Mutating a nanobody against a Rieske protein

The target was a Rieske (2Fe-2S) protein from Actinomycetota, possibly a single domain of it.

Target sequence: MRATQREARLPLSQAPDEGVVRHVEVGGRRVGLYRVDGELHALADRCPHRGAPLCSGRIATPVEVRAGSLELGTRASIVRCPWHKWEFEIASGRCLVDPKLRARTYAVRVDGDEIVVSLDH

Starting nanobody, numbered sequentially along the chain: QVQLQESGGGLVQAGGSLRLSCAASGRTSSVDQYGWFRQAPGTEREFVAAIDYSDGETYYADSVKGRFTISIDKAKNTVYLQMNSLKPEDTAVYYCAALRRLSPPGFEEYWGQGTQVTVSS

A model of the two together, with the target as the first chain:
Amino acid sequence: MRATQREARLPLSQAPDEGVVRHVEVGGRRVGLYRVDGELHALADRCPHRGAPLCSGRIATPVEVRAGSLELGTRASIVRCPWHKWEFEIASGRCLVDPKLRARTYAVRVDGDEIVVSLDH
Amino acid sequence: QVQLQESGGGLVQAGGSLRLSCAASGRTSSVDQYGWFRQAPGTEREFVAAIDYSDGETYYADSVKGRFTISIDKAKNTVYLQMNSLKPEDTAVYYCAALRRLSPPGFEEYWGQGTQVTVSS
Repeated sequence: MRATQREARLPLSQAPDEGVVRHVEVGGRRVGLYRVDGELHALADRCPHRGAPLCSGRIATPVEVRAGSLELGTRASIVRCPWHKWEFEIASGRCLVDPKLRARTYAVRVDGDEIVVSLDH
Repeated sequence: QVQLQESGGGLVQAGGSLRLSCAASGRTSSVDQYGWFRQAPGTEREFVAAIDYSDGETYYADSVKGRFTISIDKAKNTVYLQMNSLKPEDTAVYYCAALRRLSPPGFEEYWGQGTQVTVSS
């Protein structure tokens, strides 16, 4: 992995499978790299509530209510904070139960055979 | 409604060990998690470790993984933090915390008064 103050690069072969986090460091910050619905996403490892290591939390599939029935949402699309067990969407950082909380997300792109995680938007 | 009392802090040489205790009393039957946080002067309160009451699953900050162990004695309602291989950087006031589950999605946080840990070189 190559890293600068603003981005890190890692081989595309090291992309995580769905349901698996890959921990990376970008500019001295801990970041979790995820795959959701085929796409790569990155979260800061800091839960917005009390700073718990969000990316050490369990990855889960949400249960959604659709037309009065319980159905599974997108596979492996949420992470549960180790403190409170509140759930955050990996793709957006949104907290499922408190709209005032948002985990920090970072941009992820593929450049040739590399994954690039950037602190800049 | 939940009272937390820490003990076991003190002065220890670098490389030494301490065990912190947190006695919980009051409405403890609905506590979902216990945790330890710490705060050094001039810094924000920092997550250290958490344990889920029901299944005993544990979570740690990266800075303490492999050195600190959180555990619980359910019969005594007492949470422990075993701190090994202590470093001067571990110097802080350590706070016990509890999350009490509420009926709708939500929780109440309870905090102890803190116990000082000082690690000298």

All structures and binding effects described here came from a prediction model, and none was measured in a laboratory.

The first design made the mutation p.Gln33Leu in the nanobody's CDR1, where glutamine lay against the target's Trp83 and hydrogen-bonded to the backbone of its Pro82 and His84. Predicted affinity fell sharply. The model found no reliable binding mode, perhaps because leucine brought a branched, greasy tip to backbone groups that needed a polar partner. The starting sequence remained the template, the design on which further mutations were made.

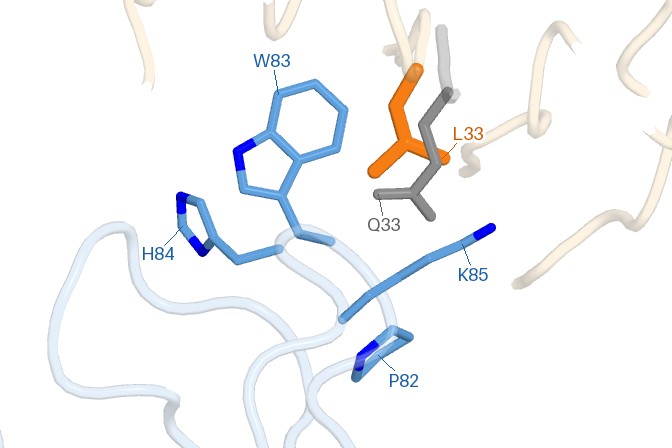
The mutation p.Gln33Leu near target Pro82, Trp83, His84 and Lys85, with the old side chain gray, the new one orange and target residues blue. Throughout, dashed lines are the polar contacts of just the one model drawn; the discussion ignores those that don't recur across predictions.

The second design combined p.Glu57Gly in CDR2 with p.Phe107Thr in CDR3. The glutamate had formed a salt bridge with the target's Arg58, and the phenylalanine had rested against target His49, His84 and Trp86. The pair was computed to be unfavorable and was dropped. No trustworthy complex emerged, and either the lost charge or the lost ring could have been responsible.

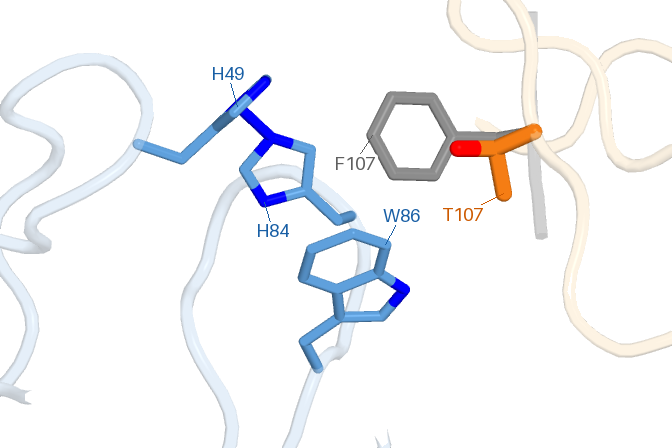
The mutation p.Phe107Thr, laid onto the template's pose, with target His49, His84 and Trp86.

Next came p.Ala50Lys, at a CDR2 position whose methyl group touched the target's Trp83. This was predicted to be very harmful and was discarded. The nanobody could not be placed with confidence, probably because a long, charged side chain had no room in a snug, nonpolar spot.

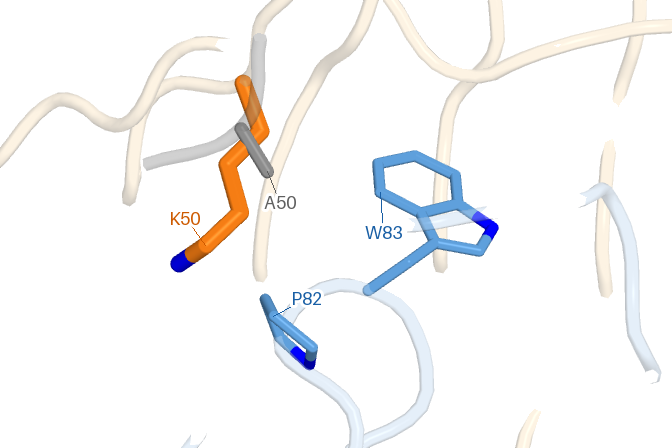
The mutation p.Ala50Lys beside target Pro82 and Trp83.

Two adjacent CDR3 prolines were then replaced through p.Pro104Arg and p.Pro105Phe. The first had no consistent contact with the target, and the second only grazed its Val97. This design was superior by the score and became the template. Phe105 now lay against Val97, while Arg104 brushed target Trp86 and Val97. The nanobody's Gln33 also moved a hydrogen bond from the backbone of target His84 to that of Trp83. Better hydrophobic contact or a less constrained loop may have helped, but the credit could not be divided between the mutations.

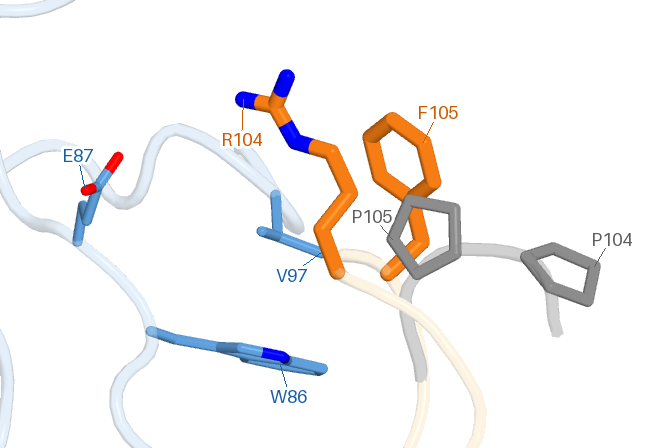
The mutations p.Pro104Arg and p.Pro105Phe with target Trp86, Glu87 and Val97.

With p.Gln33Tyr, an aromatic ring replaced the glutamine that touched the target's Trp83 and bonded to the backbone of its Pro82 and Trp83. The mutation was expected to hurt badly and was not kept. The nanobody adopted a different pose, with Tyr33 against target Leu70, which suggested that the ring was too bulky for the original site.

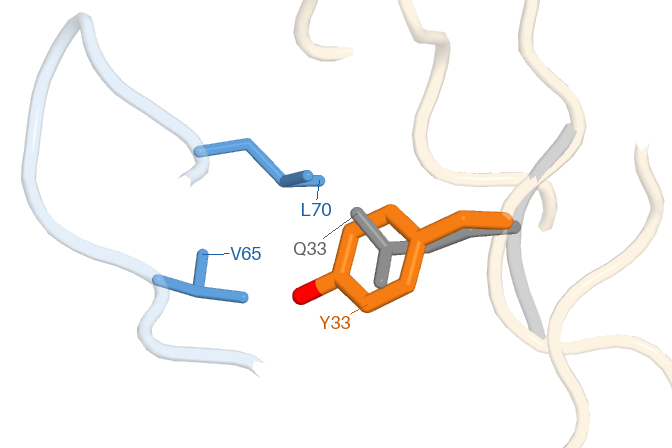
The mutation p.Gln33Tyr with target Val65 and Leu70, the old binder laid onto the new pose.

The mutation p.Glu57Asp shortened a CDR2 side chain that, in the current template, barely reached the target's Arg58. Predicted affinity rose, and this design took over as the template. Aspartate kept the negative charge and made similarly faint contact with Arg58, so the contacts did not explain the gain.

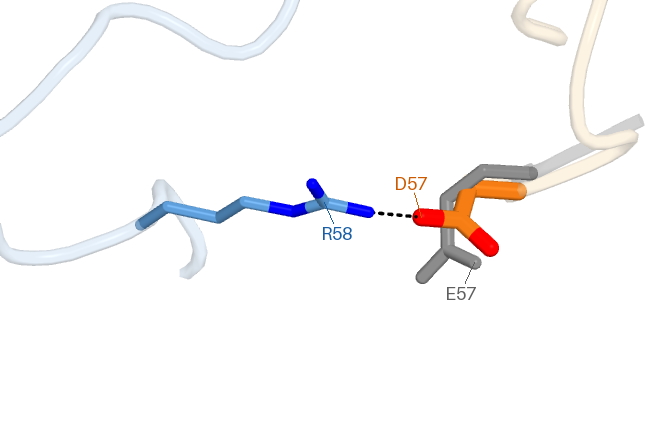
The mutation p.Glu57Asp next to target Arg58.

The following design restored both prolines with p.Arg104Pro and p.Phe105Pro. The arginine had skimmed the target's Trp86 and Val97, and the phenylalanine had leaned on Val97. The result was far inferior by the score, so Arg104 and Phe105 stayed. Pro104 made no lasting contact and Pro105 still touched Val97, but the nanobody's Arg101 lost a hydrogen bond to the backbone of target His84. The prolines may therefore have altered how the surrounding loop met the target.

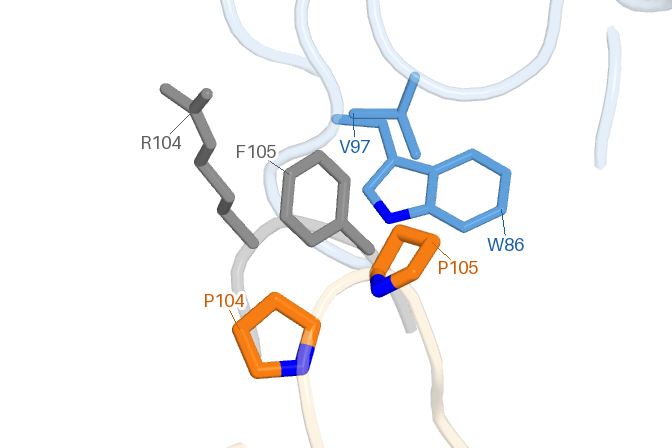
The mutations p.Arg104Pro and p.Phe105Pro with target Trp86 and Val97.

In CDR2, p.Asp55Glu lengthened an acidic residue that had no stable contact with the target. It was predicted to be harmless but no improvement, and the template was unchanged. Glutamate found no steady partner either, which probably explained the indifference. A hydrogen bond appeared between the backbone of the nanobody's Phe105 and target Trp86, without an evident benefit.

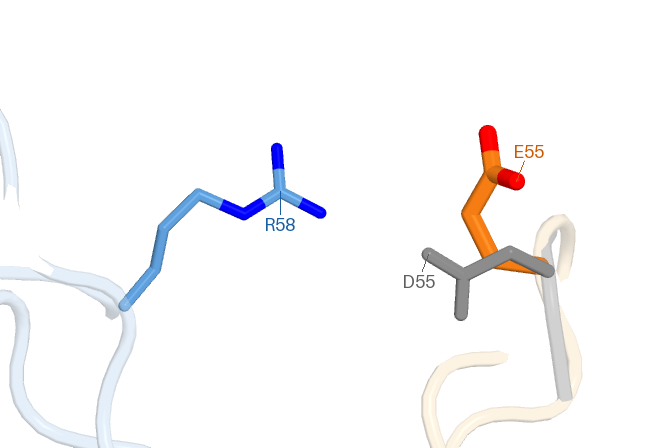
The mutation p.Asp55Glu and target Arg58.

Position 33 changed again with p.Gln33Thr. Here the glutamine had been touching the target's Trp83 and bonding to the backbone of its Pro82. The mutation was computed to be favorable and was carried into a new template. Threonine stayed against Trp83 but gave up the hydrogen bond, while the bond from the nanobody's Phe105 backbone to target Trp86 appeared here too. The glutamine's bond was evidently dispensable. Given the results with leucine and tyrosine, a compact, partly polar residue seemed to fit best beside the target's backbone.

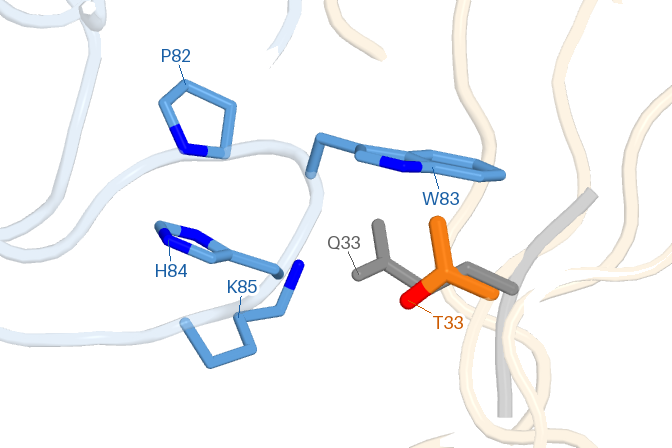
The mutation p.Gln33Thr with target Pro82, Trp83, His84 and Lys85.

Then p.Leu99Gly removed a CDR3 side chain that sat against the target's Trp83 and His84. Predicted affinity fell, and leucine was retained. Glycine hardly reached Trp83. Although the nanobody's Phe107 gained contact with that tryptophan, its Ala50 lost contact, and its Arg101 and Phe105 lost their hydrogen bonds to target His84 and Trp86. Leucine probably both filled space and steadied the loop.

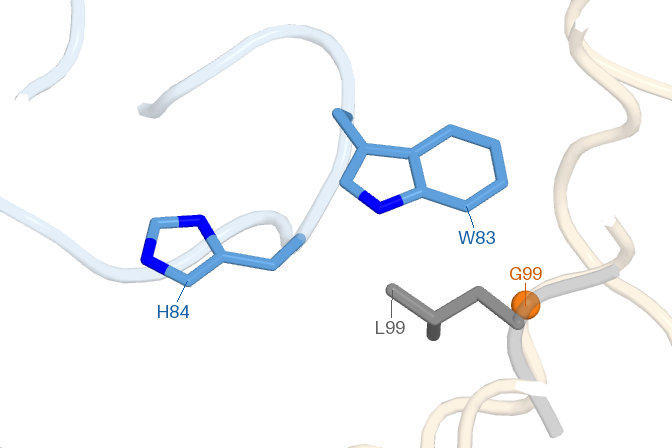
The mutation p.Leu99Gly with target Trp83 and His84.

Another design paired p.Thr33Leu with p.Ala98Val. The threonine had rested on the target's Trp83, which the CDR3 alanine only just touched. Together they were predicted to be strongly harmful, and neither was adopted. The model gave no dependable pose. Leucine at position 33 had already fared poorly alone and may have sufficed to cause this, leaving the valine's effect unknown.

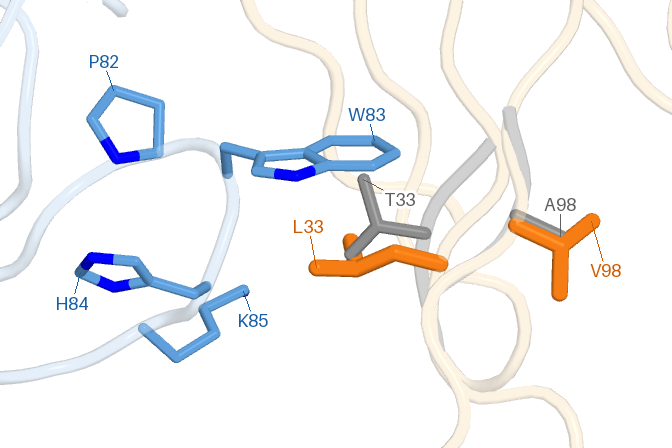
The mutations p.Thr33Leu and p.Ala98Val near target Pro82, Trp83, His84 and Lys85.

Within CDR3, p.Leu99Tyr and p.Phe107Leu were tried together. The leucine had contacted target Trp83 and His84, and the phenylalanine target His49, His84 and Trp86. This combination was computed to be highly unfavorable and was set aside. Its placement on the target was uncertain. Tyrosine may have crowded position 99, or leucine may have been a poor substitute for a flat ring among aromatic neighbors.

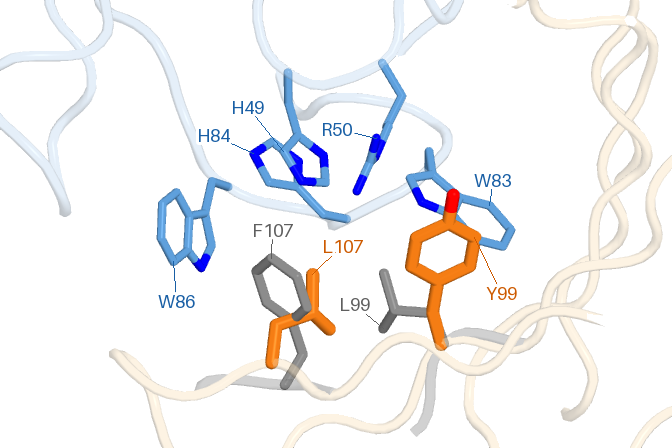
The mutations p.Leu99Tyr and p.Phe107Leu, laid onto the template's pose, with target His49, Arg50, Trp83, His84 and Trp86.

Two aromatic residues entered with p.Asp57Tyr and p.Ala97Phe. In this template the aspartate formed a salt bridge with the target's Arg58, and the CDR3 alanine touched its Trp83. Predicted affinity dropped steeply, and the template stood. Tyr57 and Phe97 met those same partners, but the pose shifted. The nanobody's Thr33 left Trp83 to hydrogen-bond with target Lys85, its Asp52 paired with Arg58, and its Tyr59 met target Gly57. Its framework residues Phe37 and Phe47 lost contact with target Arg50 and Ala52, respectively. The larger residue at 97 may have pried the surfaces apart, though the lost charge at 57 could also have mattered.

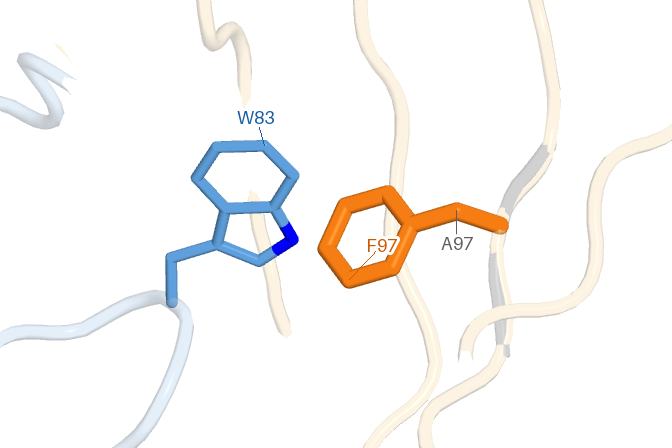
The mutation p.Ala97Phe with target Trp83, the old binder laid onto the new pose.

The mutation p.Glu109Leu replaced a CDR3 glutamate that made a salt bridge with the target's Arg50 and a hydrogen bond with its Trp83. It was expected to hurt severely and was rejected. No credible pose was found, plausibly because leucine could supply neither interaction.

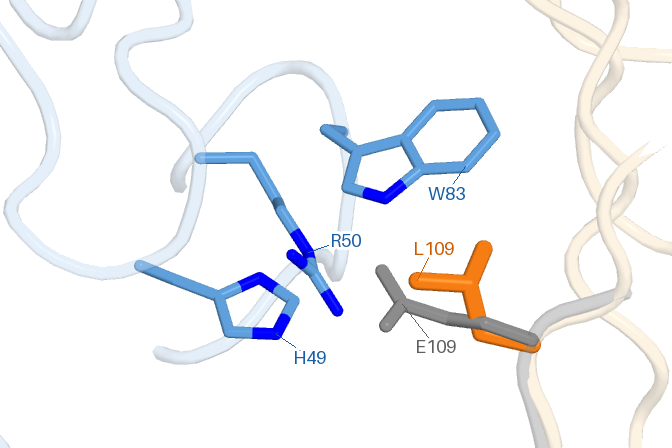
The mutation p.Glu109Leu, laid onto the template's pose, with target His49, Arg50 and Trp83.

With p.Glu109Asn, the same link to target Arg50 and Trp83 was exchanged for a shorter, neutral amide. By the score this was much inferior, so glutamate remained. The pose was again unresolved. Polarity alone was apparently insufficient, and the position probably needed glutamate's charge, its reach, or both.

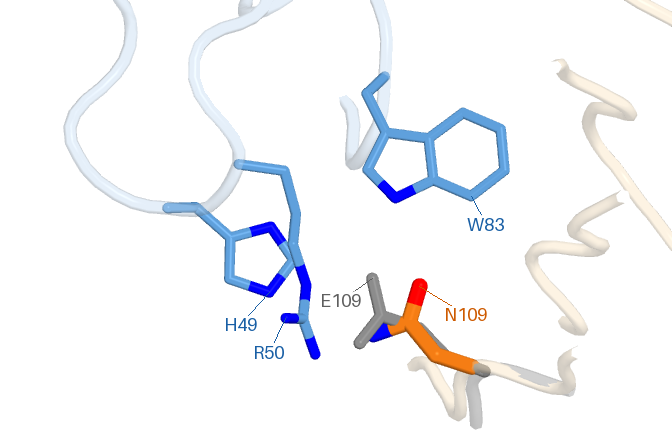
The mutation p.Glu109Asn, laid onto the template's pose, with target His49, Arg50 and Trp83.

The mutations p.Phe105Pro and p.Phe107Tyr altered both CDR3 phenylalanines. Phe105 had touched target Val97 and bonded through its backbone to Trp86, while Phe107 had lain against target His49, His84 and Trp86. The design was predicted to be harmful and was not taken forward. All those contacts survived, and Tyr107 even added a hydrogen bond to His49, so the contacts offered no clear explanation. Proline's smaller surface or the cost of burying a hydroxyl might have contributed.

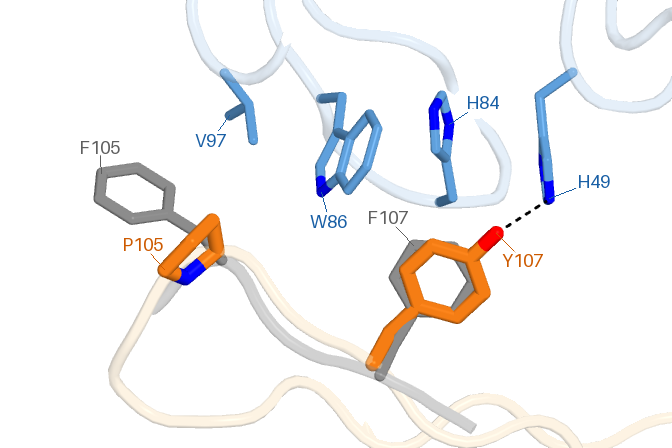
The mutations p.Phe105Pro and p.Phe107Tyr with target His49, His84, Trp86 and Val97.

The best design overall was the template carrying p.Gln33Thr, p.Glu57Asp, p.Pro104Arg and p.Pro105Phe. It was far superior to the start by the score, and its interface was predicted with confidence.

Final sequence: QVQLQESGGGLVQAGGSLRLSCAASGRTSSVDTYGWFRQAPGTEREFVAAIDYSDGDTYYADSVKGRFTISIDKAKNTVYLQMNSLKPEDTAVYYCAALRRLSRFGFEEYWGQGTQVTVSS

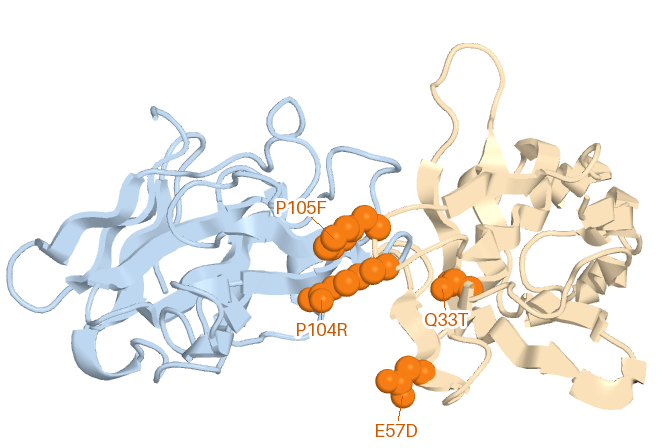
The whole final complex, with the target pale blue, the nanobody pale orange and the side chains that differ from the start as orange spheres.

The predictions favored a close fit around the target's Trp83. On the nanobody, that meant a compact threonine at 33, small alanines at 50 and 97, and leucine at 99, with Glu109 linking Trp83 to target Arg50. They also favored Phe107 against target His49, His84 and Trp86, and the Arg104 and Phe105 pair near target Val97, although these positions were only changed alongside others.

Around this core, the modelled nanobody met positive charges with acidic residues: Asp55 and Asp57 paired with target Arg58, Asp52 with Lys85, and Asp62 with Arg30. Framework Phe37, Phe47 and Trp111 covered the target's Arg50, Ala52 and Pro53, though they were never varied. The predictions argued against putting bulky residues into the tight spots beside Trp83, stripping the side chain from position 99, neutralizing Glu109, or returning to prolines at 104 and 105.